# An antibody Fv against a DUF4351 protein, side chain by side chain

The starting design was an antibody Fv that sat across two helical stretches of a DUF4351 domain-containing protein from Cylindrospermopsis, mostly through its heavy chain. The structures and binding effects described here all came from computer prediction, and none from experiment.

Target: MVIRQLTRRLGELSERRVGQIRQLSVPQLEELAESLLDFRQVSDLEAWLKDAEKSNDLKPQVDIQNGNQLDV

Starting design: VH: QVQLVQSGAEVKKPGASVKVSCRASGYVSKFDIIHWVRQAPGQGLEWMGWSLLGNGVTNYTQKFQGRVTLTTDTSINTAYMELSRLRPDDTAVYYCAREEITGSGSDVLDPWGQGTLVTVSS VL: QSVLTQPPSASGSPGQSVTISCTGTSNDVGRLDDVSWYQHHPGKAPKLMIYEVSKRPSGVPDRFSGSKSGNTASLTVSGLQAEDEADYYCNSYGSNDSVVFGGGTKLTVL

Co-folded model of the target and the binder:
Amino acid sequence: MVIRQLTRRLGELSERRVGQIRQLSVPQLEELAESLLDFRQVSDLEAWLKDAEKSNDLKPQVDIQNGNQLDV
Amino acid sequence: QVQLVQSGAEVKKPGASVKVSCRASGYVSKFDIIHWVRQAPGQGLEWMGWSLLGNGVTNYTQKFQGRVTLTTDTSINTAYMELSRLRPDDTAVYYCAREEITGSGSDVLDPWGQGTLVTVSS
Amino acid sequence: QSVLTQPPSASGSPGQSVTISCTGTSNDVGRLDDVSWYQHHPGKAPKLMIYEVSKRPSGVPDRFSGSKSGNTASLTVSGLQAEDEADYYCNSYGSNDSVVFGGGTKLTVL
């Protein structure tokens, strides 16, 4: 659903961006669904994803990485 | 800042496989994309493919489909490039590079790993 | 054959300016809004010099500049210094998130 909404607003998304979006949690997808209403270009999505990286960097997620945190 | 540290040089015989690692340190996330690029002696840079660190979604050039496998181990923030059925003309320096989302609509490859020399000879 | 064509070599004397071109052979080059340039000294990792046609990352001196006109992107190195002697590659994304490098230009400082 969110990917279709983004495609309508921004045009075809790259596979890289689709792959990143599919990694979002349900709360993050809900946040993206609200934020995308203000997107005008692909760079807005990219900025949003960059900010979302901070939220996914916390250690309790044993699964992935130390994260990309700008404000640690 | 992110740093990429690659595994050491390898010497292989034709027909073997090689698996090069690229460990990301510093601030990385599951959204990071790792590209693999090689340079054979006297040649230019040749893009091989990319993988998404968090879930291992990949894209390869047609030239390497069937011989290259890109994988990730998110528990240690490491990407791998495995090249099978090696030939002498696969001798090259293999680089990993991170794609950074700039927020400005461009994709950049920064930083790069230090490179891994793979020599294929009998 | 590479989609992005660069001259195989370029040269200049210290203090002069040199321009390296990157010309497309397909419709992908007509979308050079995301062209990047990489400097590669032998034995070292490539280094990003220019992105989005003309932007410089932090730490890259302003004597490196980029531009485009039509199907041709250009990297200009002014105030040429000995350490600028390297290989230079243009880069753009093609369809399906593939990456395309030009063939490379060996810059010699005389």

The prefixes H: and L: mark the binder's heavy and light chains, and residues without a prefix belong to the target. Numbering runs sequentially along each chain rather than following an antibody scheme.

In CDR-H1, H:Phe31 lay between the two stretches, touching Gln20, Gln23 and Leu24 on one side and Ala52 and Glu53 on the other. CDR-H2 covered Glu15, Arg16, Gly19, Gln20 and Gln23, while H:Ile101 in CDR-H3 reached Glu46 and Lys50. The target's Arg16 formed salt bridges with H:Glu99, H:Asp107 and L:Asp97. Each variant was made from the running best and compared with it.

## CDR-L3 and the heavy-chain loops

The mutation L:Y93F was predicted to be helpful and gave a new running best. Both rings packed against Arg16, so the tyrosine hydroxyl appeared dispensable. The binder shifted, gaining a salt bridge from H:Glu100 to Lys50 and packing from H:Ile33 onto Gln20, while H:Lys30 left Asn56. The benefit may have come from this repositioning.

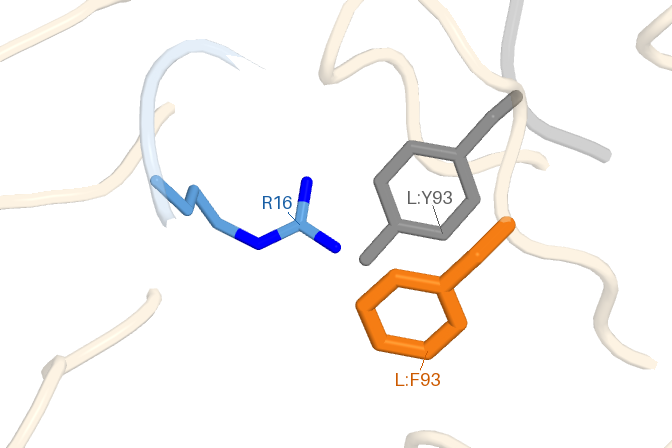
L:Y93F beside Arg16, with the old side chain gray, the new one orange and target residues blue. Each close-up shows one of several predicted models, with close polar atoms joined by dashes; the description keeps to bonds found in a majority of the models.

H:F31M was predicted to be harmless but no improvement, and was not kept. The flexible methionine preserved the backbone hydrogen bond to Gln20 and the packing on Gln20, Leu24 and Glu53, trading Gln23 for Leu49. In this pose, another hydrophobic side chain could apparently stand in for the ring.

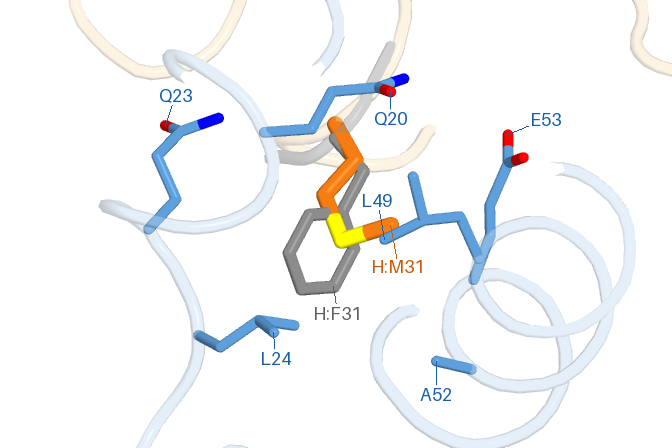
H:F31M among Gln20, Gln23, Leu24, Leu49, Ala52 and Glu53.

The calculation was indifferent to H:S104G, so the serine stayed. This CDR-H3 position only grazed Ser43 with either residue, leaving little contact to gain or lose.

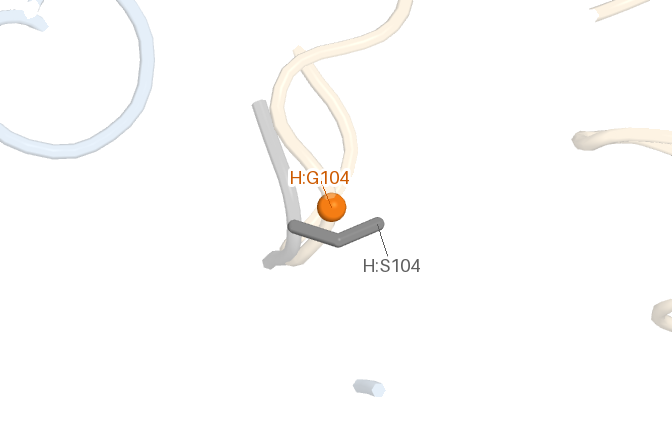
H:S104G, with the old binder laid onto the new pose and no target residue near enough to draw.

Together, H:Y27R and H:I101F were favored by the calculation, and both were carried forward. H:Tyr27 had merely brushed Asn56, whereas the arginine made a salt bridge with Asp57. H:Phe101 kept the isoleucine's packing on Glu46 and Lys50 and added Arg17 and Leu49, though without the backbone hydrogen bond to Lys50. Charge pairing and broader burial were both plausible contributors, and neither mutation was tested alone.

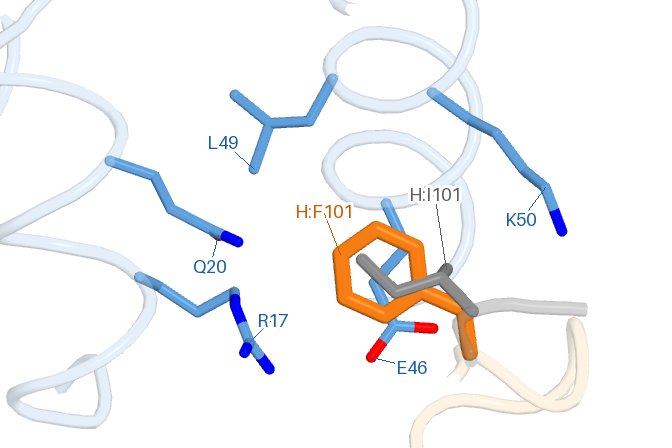
H:I101F with Arg17, Gln20, Glu46, Leu49 and Lys50.

The pair H:F31Y and H:D32Y was predicted to be very harmful and was dropped. H:Tyr31 still bonded to Gln20 through its backbone, but exchanged Ala52 and Asn56 for Gln23, and H:Lys30 also lost Asn56. H:Tyr32 packed on Glu53, removing a close approach of like charges. That apparent relief was not enough, perhaps because the added bulk or a hydroxyl near Leu24 fitted poorly.

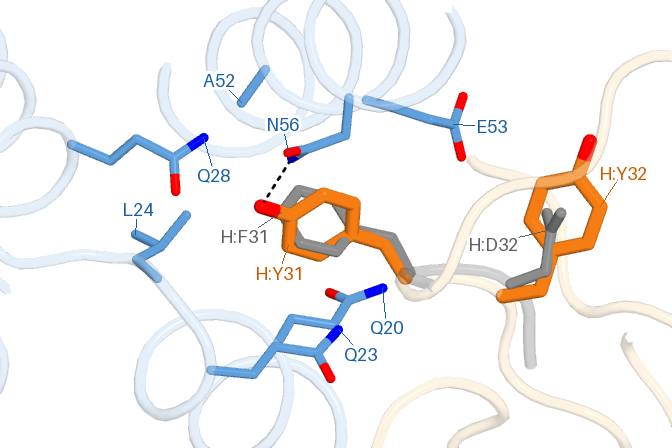
H:F31Y and H:D32Y near Gln20, Gln23, Leu24, Ala52, Glu53 and Asn56.

## The base of CDR-H3 and its neighboring loops

Combining H:E99K with L:G30R was predicted to be helpful, and this variant became the running best. H:Glu99 had formed salt bridges with Arg16 and Arg17, yet the lysine held no steady target contact. Neither did glycine or arginine at L:30, in CDR-L1. The binder moved, letting H:Asn55 hydrogen-bond to the backbone of Gly19 and H:Phe101 pack on Gln20, while H:Phe31 left Leu24. Giving up the salt bridges may have allowed a better overall fit.

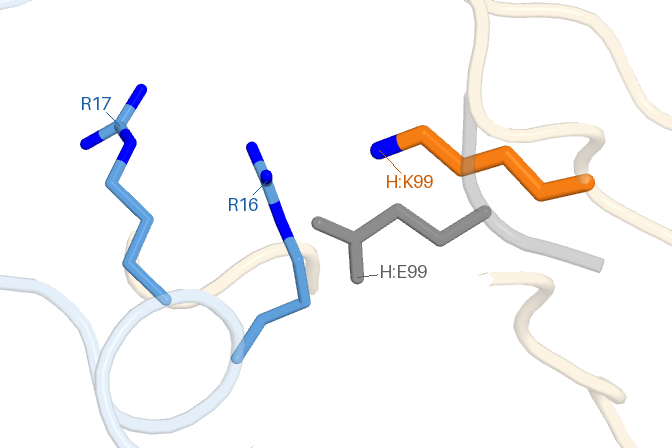
H:E99K with Arg16 and Arg17.

The calculation strongly disfavored H:F31M with H:T102V, and both were discarded. H:Phe31 had been packing on Gln20, Gln23, Leu49 and Glu53, while H:Thr102 only skimmed Lys50. The variant could not be placed reliably on the target, so there were no new contacts to interpret.

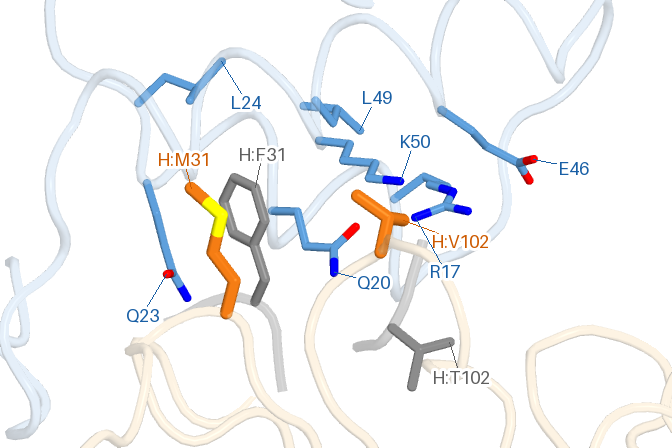
H:F31M and H:T102V with Arg17, Gln20, Gln23, Leu24, Glu46, Leu49 and Lys50.

Pairing H:F31M with the reversion H:K99E was predicted to be harmful, leaving the running best unchanged. The methionine lost Gln23 but reached Leu24 and Asn56, and the glutamate recovered its salt bridges to Arg16 and Arg17. However, the pose shifted, breaking the hydrogen bonds from H:Ser29 to Glu53 and from H:Asn55 to Gly19. These losses may have outweighed the gains.

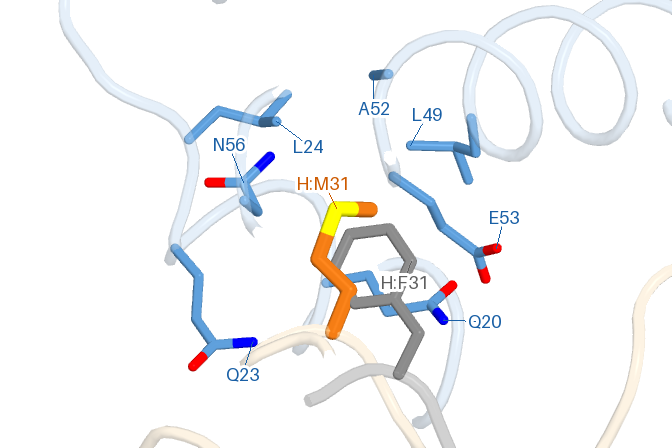
H:F31M among Gln20, Gln23, Leu24, Leu49, Glu53 and Asn56.

A variant carrying H:S29P and H:F31M was strongly disfavored by the calculation and set aside. No trustworthy pose emerged. Proline could not have supplied the serine's hydrogen bond to Glu53 and might have distorted CDR-H1, but this variant did not separate its effect from the methionine's.

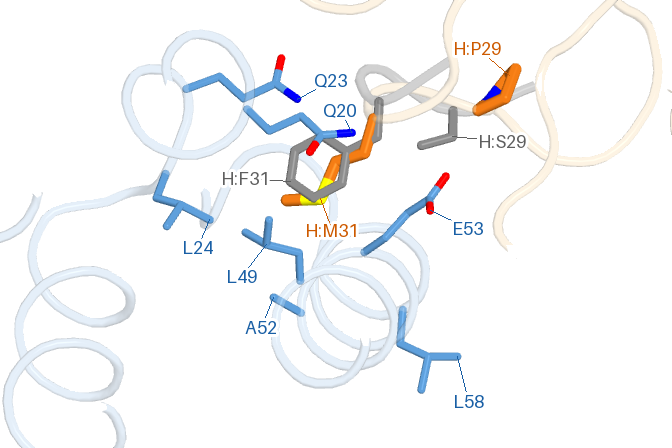
H:S29P and H:F31M near Gln20, Gln23, Leu24, Leu49, Glu53 and Leu58.

## CDR-H1 and its edge

H:G26R was favored by the calculation and joined the running best. Neither glycine nor arginine touched the target steadily. The pose shifted and H:Lys30 lost its packing on Leu58, so the contacts did not explain the gain.

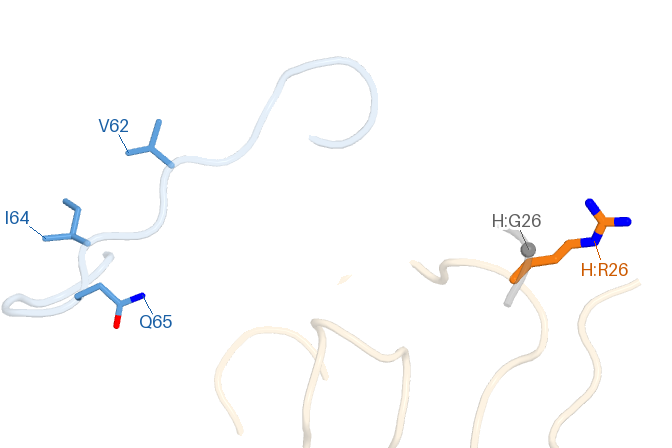
H:G26R with Val62, Ile64 and Gln65.

Tested alone on this new background, H:F31M was predicted to be harmful and was not adopted. Methionine held on to Gln20 and Glu53 but lost the ring's contacts with Gln23 and Leu49, and H:Ser29 stopped packing on Glu53. Earlier, the same mutation had been neutral and had gained Leu49. Its effect therefore seemed to depend on the pose, with the ring now better able to span both helices.

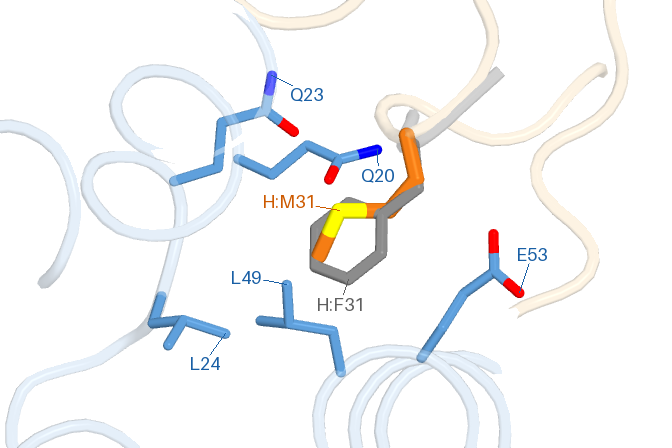
H:F31M among Gln20, Gln23, Leu24, Leu49 and Glu53.

## CDR-H3 between Arg16 and Lys50

H:K99E together with H:T102V was predicted to be very harmful, and neither was kept. The glutamate again paired with Arg16 and Arg17, and valine, like threonine, hardly reached Lys50. As the binder shifted, H:Glu100 gained a salt bridge to Lys50, but H:Phe31 slid from Leu49 to Leu24, and the hydrogen bonds of H:Ser29 and H:Asn55 were lost.

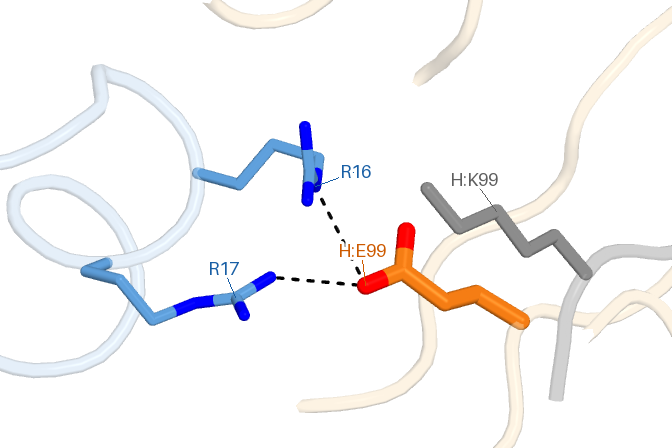
H:K99E with Arg16 and Arg17.

On its own, H:T102V was strongly disfavored by the calculation and was dropped. It yielded no dependable pose, a result that threonine's faint contact with Lys50 could not explain. Valine is nearly the same shape but lacks the hydroxyl, so that polar group may have supported the loop's conformation or kept it comfortable in water.

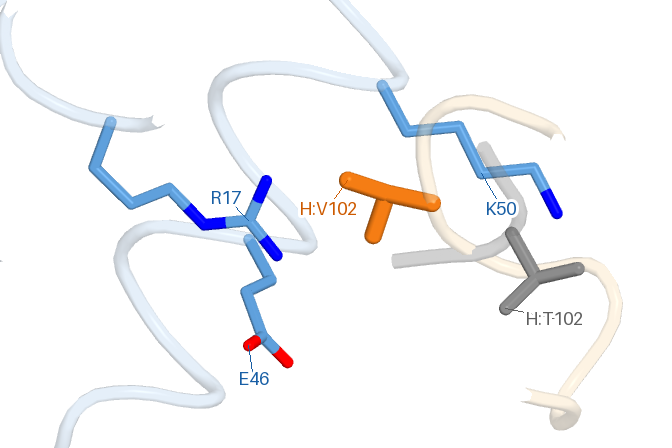
H:T102V near Arg17, Glu46 and Lys50.

H:K99E alone was predicted to be very harmful, so the lysine remained. The salt bridges to Arg16 and Arg17 returned in place of a side chain with no steady contact. Once more the binder moved, H:Phe31 traded Leu49 for Leu24, and H:Ser29 and H:Asn55 lost their hydrogen bonds to Glu53 and Gly19. This single mutation suggested that glutamate drew the Fv into a less favorable pose, however attractive its local chemistry looked.

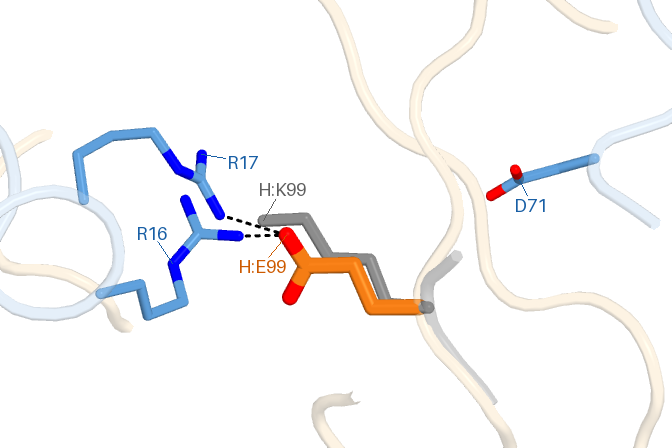
H:K99E with Arg16, Arg17 and Asp71, the old binder laid onto the new pose.

## The contacts around Glu53 and Arg16

Repeated with H:Arg26 in place, H:S29P plus H:F31M was again strongly disfavored by the calculation and was not retained. The pair replaced both side chains that had packed on Glu53, and the resulting pose was too uncertain to read.

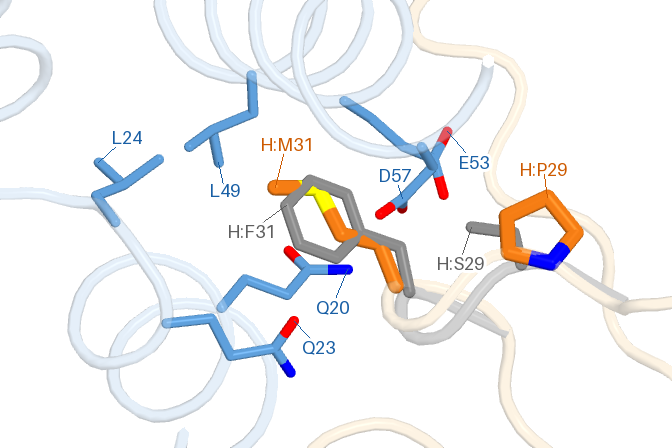
H:S29P and H:F31M with Gln20, Gln23, Leu24, Leu49, Glu53 and Asp57.

By itself, H:S29P was predicted to be very harmful, and the serine stayed. Proline still packed on Glu53 but could not hydrogen-bond to it, and a salt bridge gained between H:Arg27 and Asp57 did not compensate. The missing hydrogen bond, proline's backbone restriction, or both were the likely cause.

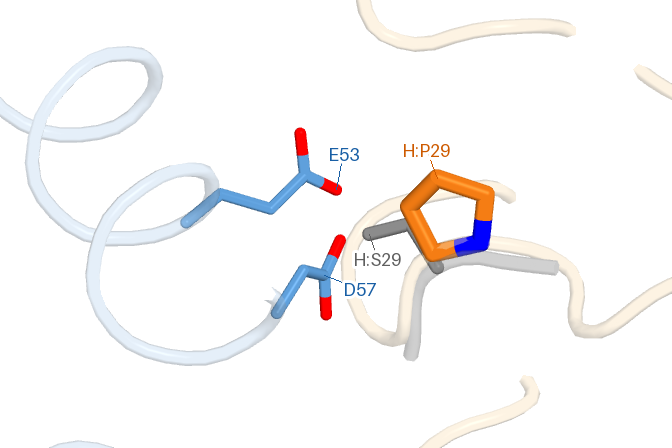
H:S29P near Glu53 and Asp57.

The combination of H:F31M and H:T102V, retried on the current running best, was strongly disfavored by the calculation and discarded. Again no credible pose was found. The ring that spanned Gln20 and Leu49 was gone, as was the threonine hydroxyl, and each mutation had already scored poorly alone on this background.

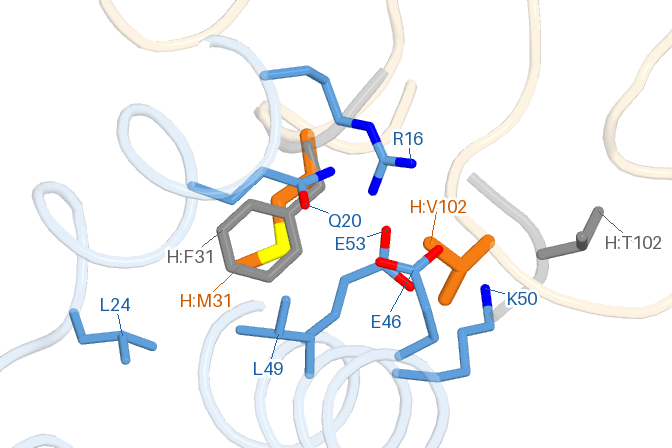
H:F31M and H:T102V near Arg16, Gln20, Leu49, Lys50 and Glu53, the variant laid onto the earlier design's pose.

L:D97I was predicted to be very harmful and was left out. The aspartate in CDR-L3 had packed against Arg16 and formed a salt bridge with it, whereas the isoleucine variant had no reliable placement. An uncharged hydrocarbon side chain presumably left this arginine without a needed partner.

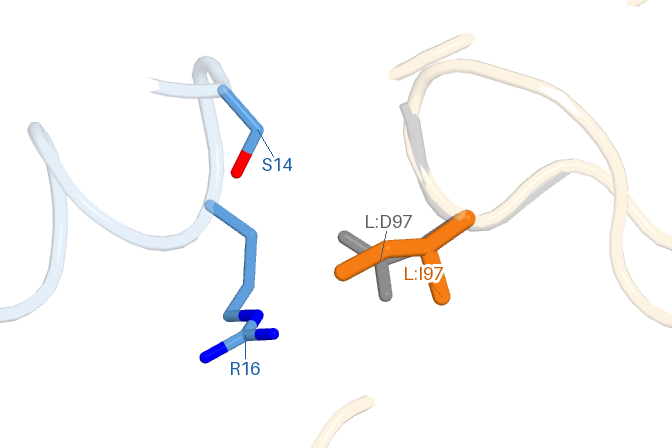
L:D97I with Ser14 and Arg16, the variant laid onto the earlier design's pose.

## The interface as a whole

The best design overall carried H:G26R, H:Y27R, H:E99K, H:I101F, L:G30R and L:Y93F. The calculation favored it by a wide margin over the start and placed it on the target with confidence.

Final design: VH: QVQLVQSGAEVKKPGASVKVSCRASRRVSKFDIIHWVRQAPGQGLEWMGWSLLGNGVTNYTQKFQGRVTLTTDTSINTAYMELSRLRPDDTAVYYCARKEFTGSGSDVLDPWGQGTLVTVSS VL: QSVLTQPPSASGSPGQSVTISCTGTSNDVRRLDDVSWYQHHPGKAPKLMIYEVSKRPSGVPDRFSGSKSGNTASLTVSGLQAEDEADYYCNSFGSNDSVVFGGGTKLTVL

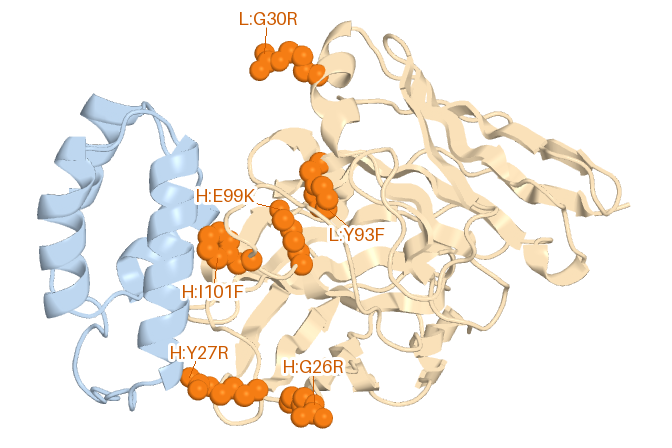
The final complex, with the target pale blue, the binder pale orange and the side chains that differ from the start as orange spheres.

For this target, the predictions favored hydrophobic rings spanning the two helices. H:Phe31 covered Gln20, Gln23, Leu49 and Glu53, and H:Phe101 covered Arg16, Gln20, Glu46, Leu49 and Lys50, although the latter was never tested alone. Polar contacts framed this core, with H:Ser29 bonding to Glu53, H:Lys30 to Gln23, H:Asn55 to the Gly19 backbone and L:Asn96 to Glu15. Of these, only H:29 was varied, and there the small hydrogen-bonding side chain was preferred.

Around Arg16, the predictions favored packing from H:Ile33 and H:Trp50 and an acidic partner at L:97, but lysine over glutamate at H:99. They also favored threonine at H:102, arginine at H:26 and phenylalanine at L:93, for reasons the direct contacts left unclear. They argued against proline at H:29, methionine at H:31 in the final pose, paired tyrosines at H:31 and H:32, valine at H:102 and isoleucine at L:97. Above all, they favored an added salt bridge only when the rest of the interface stayed well seated.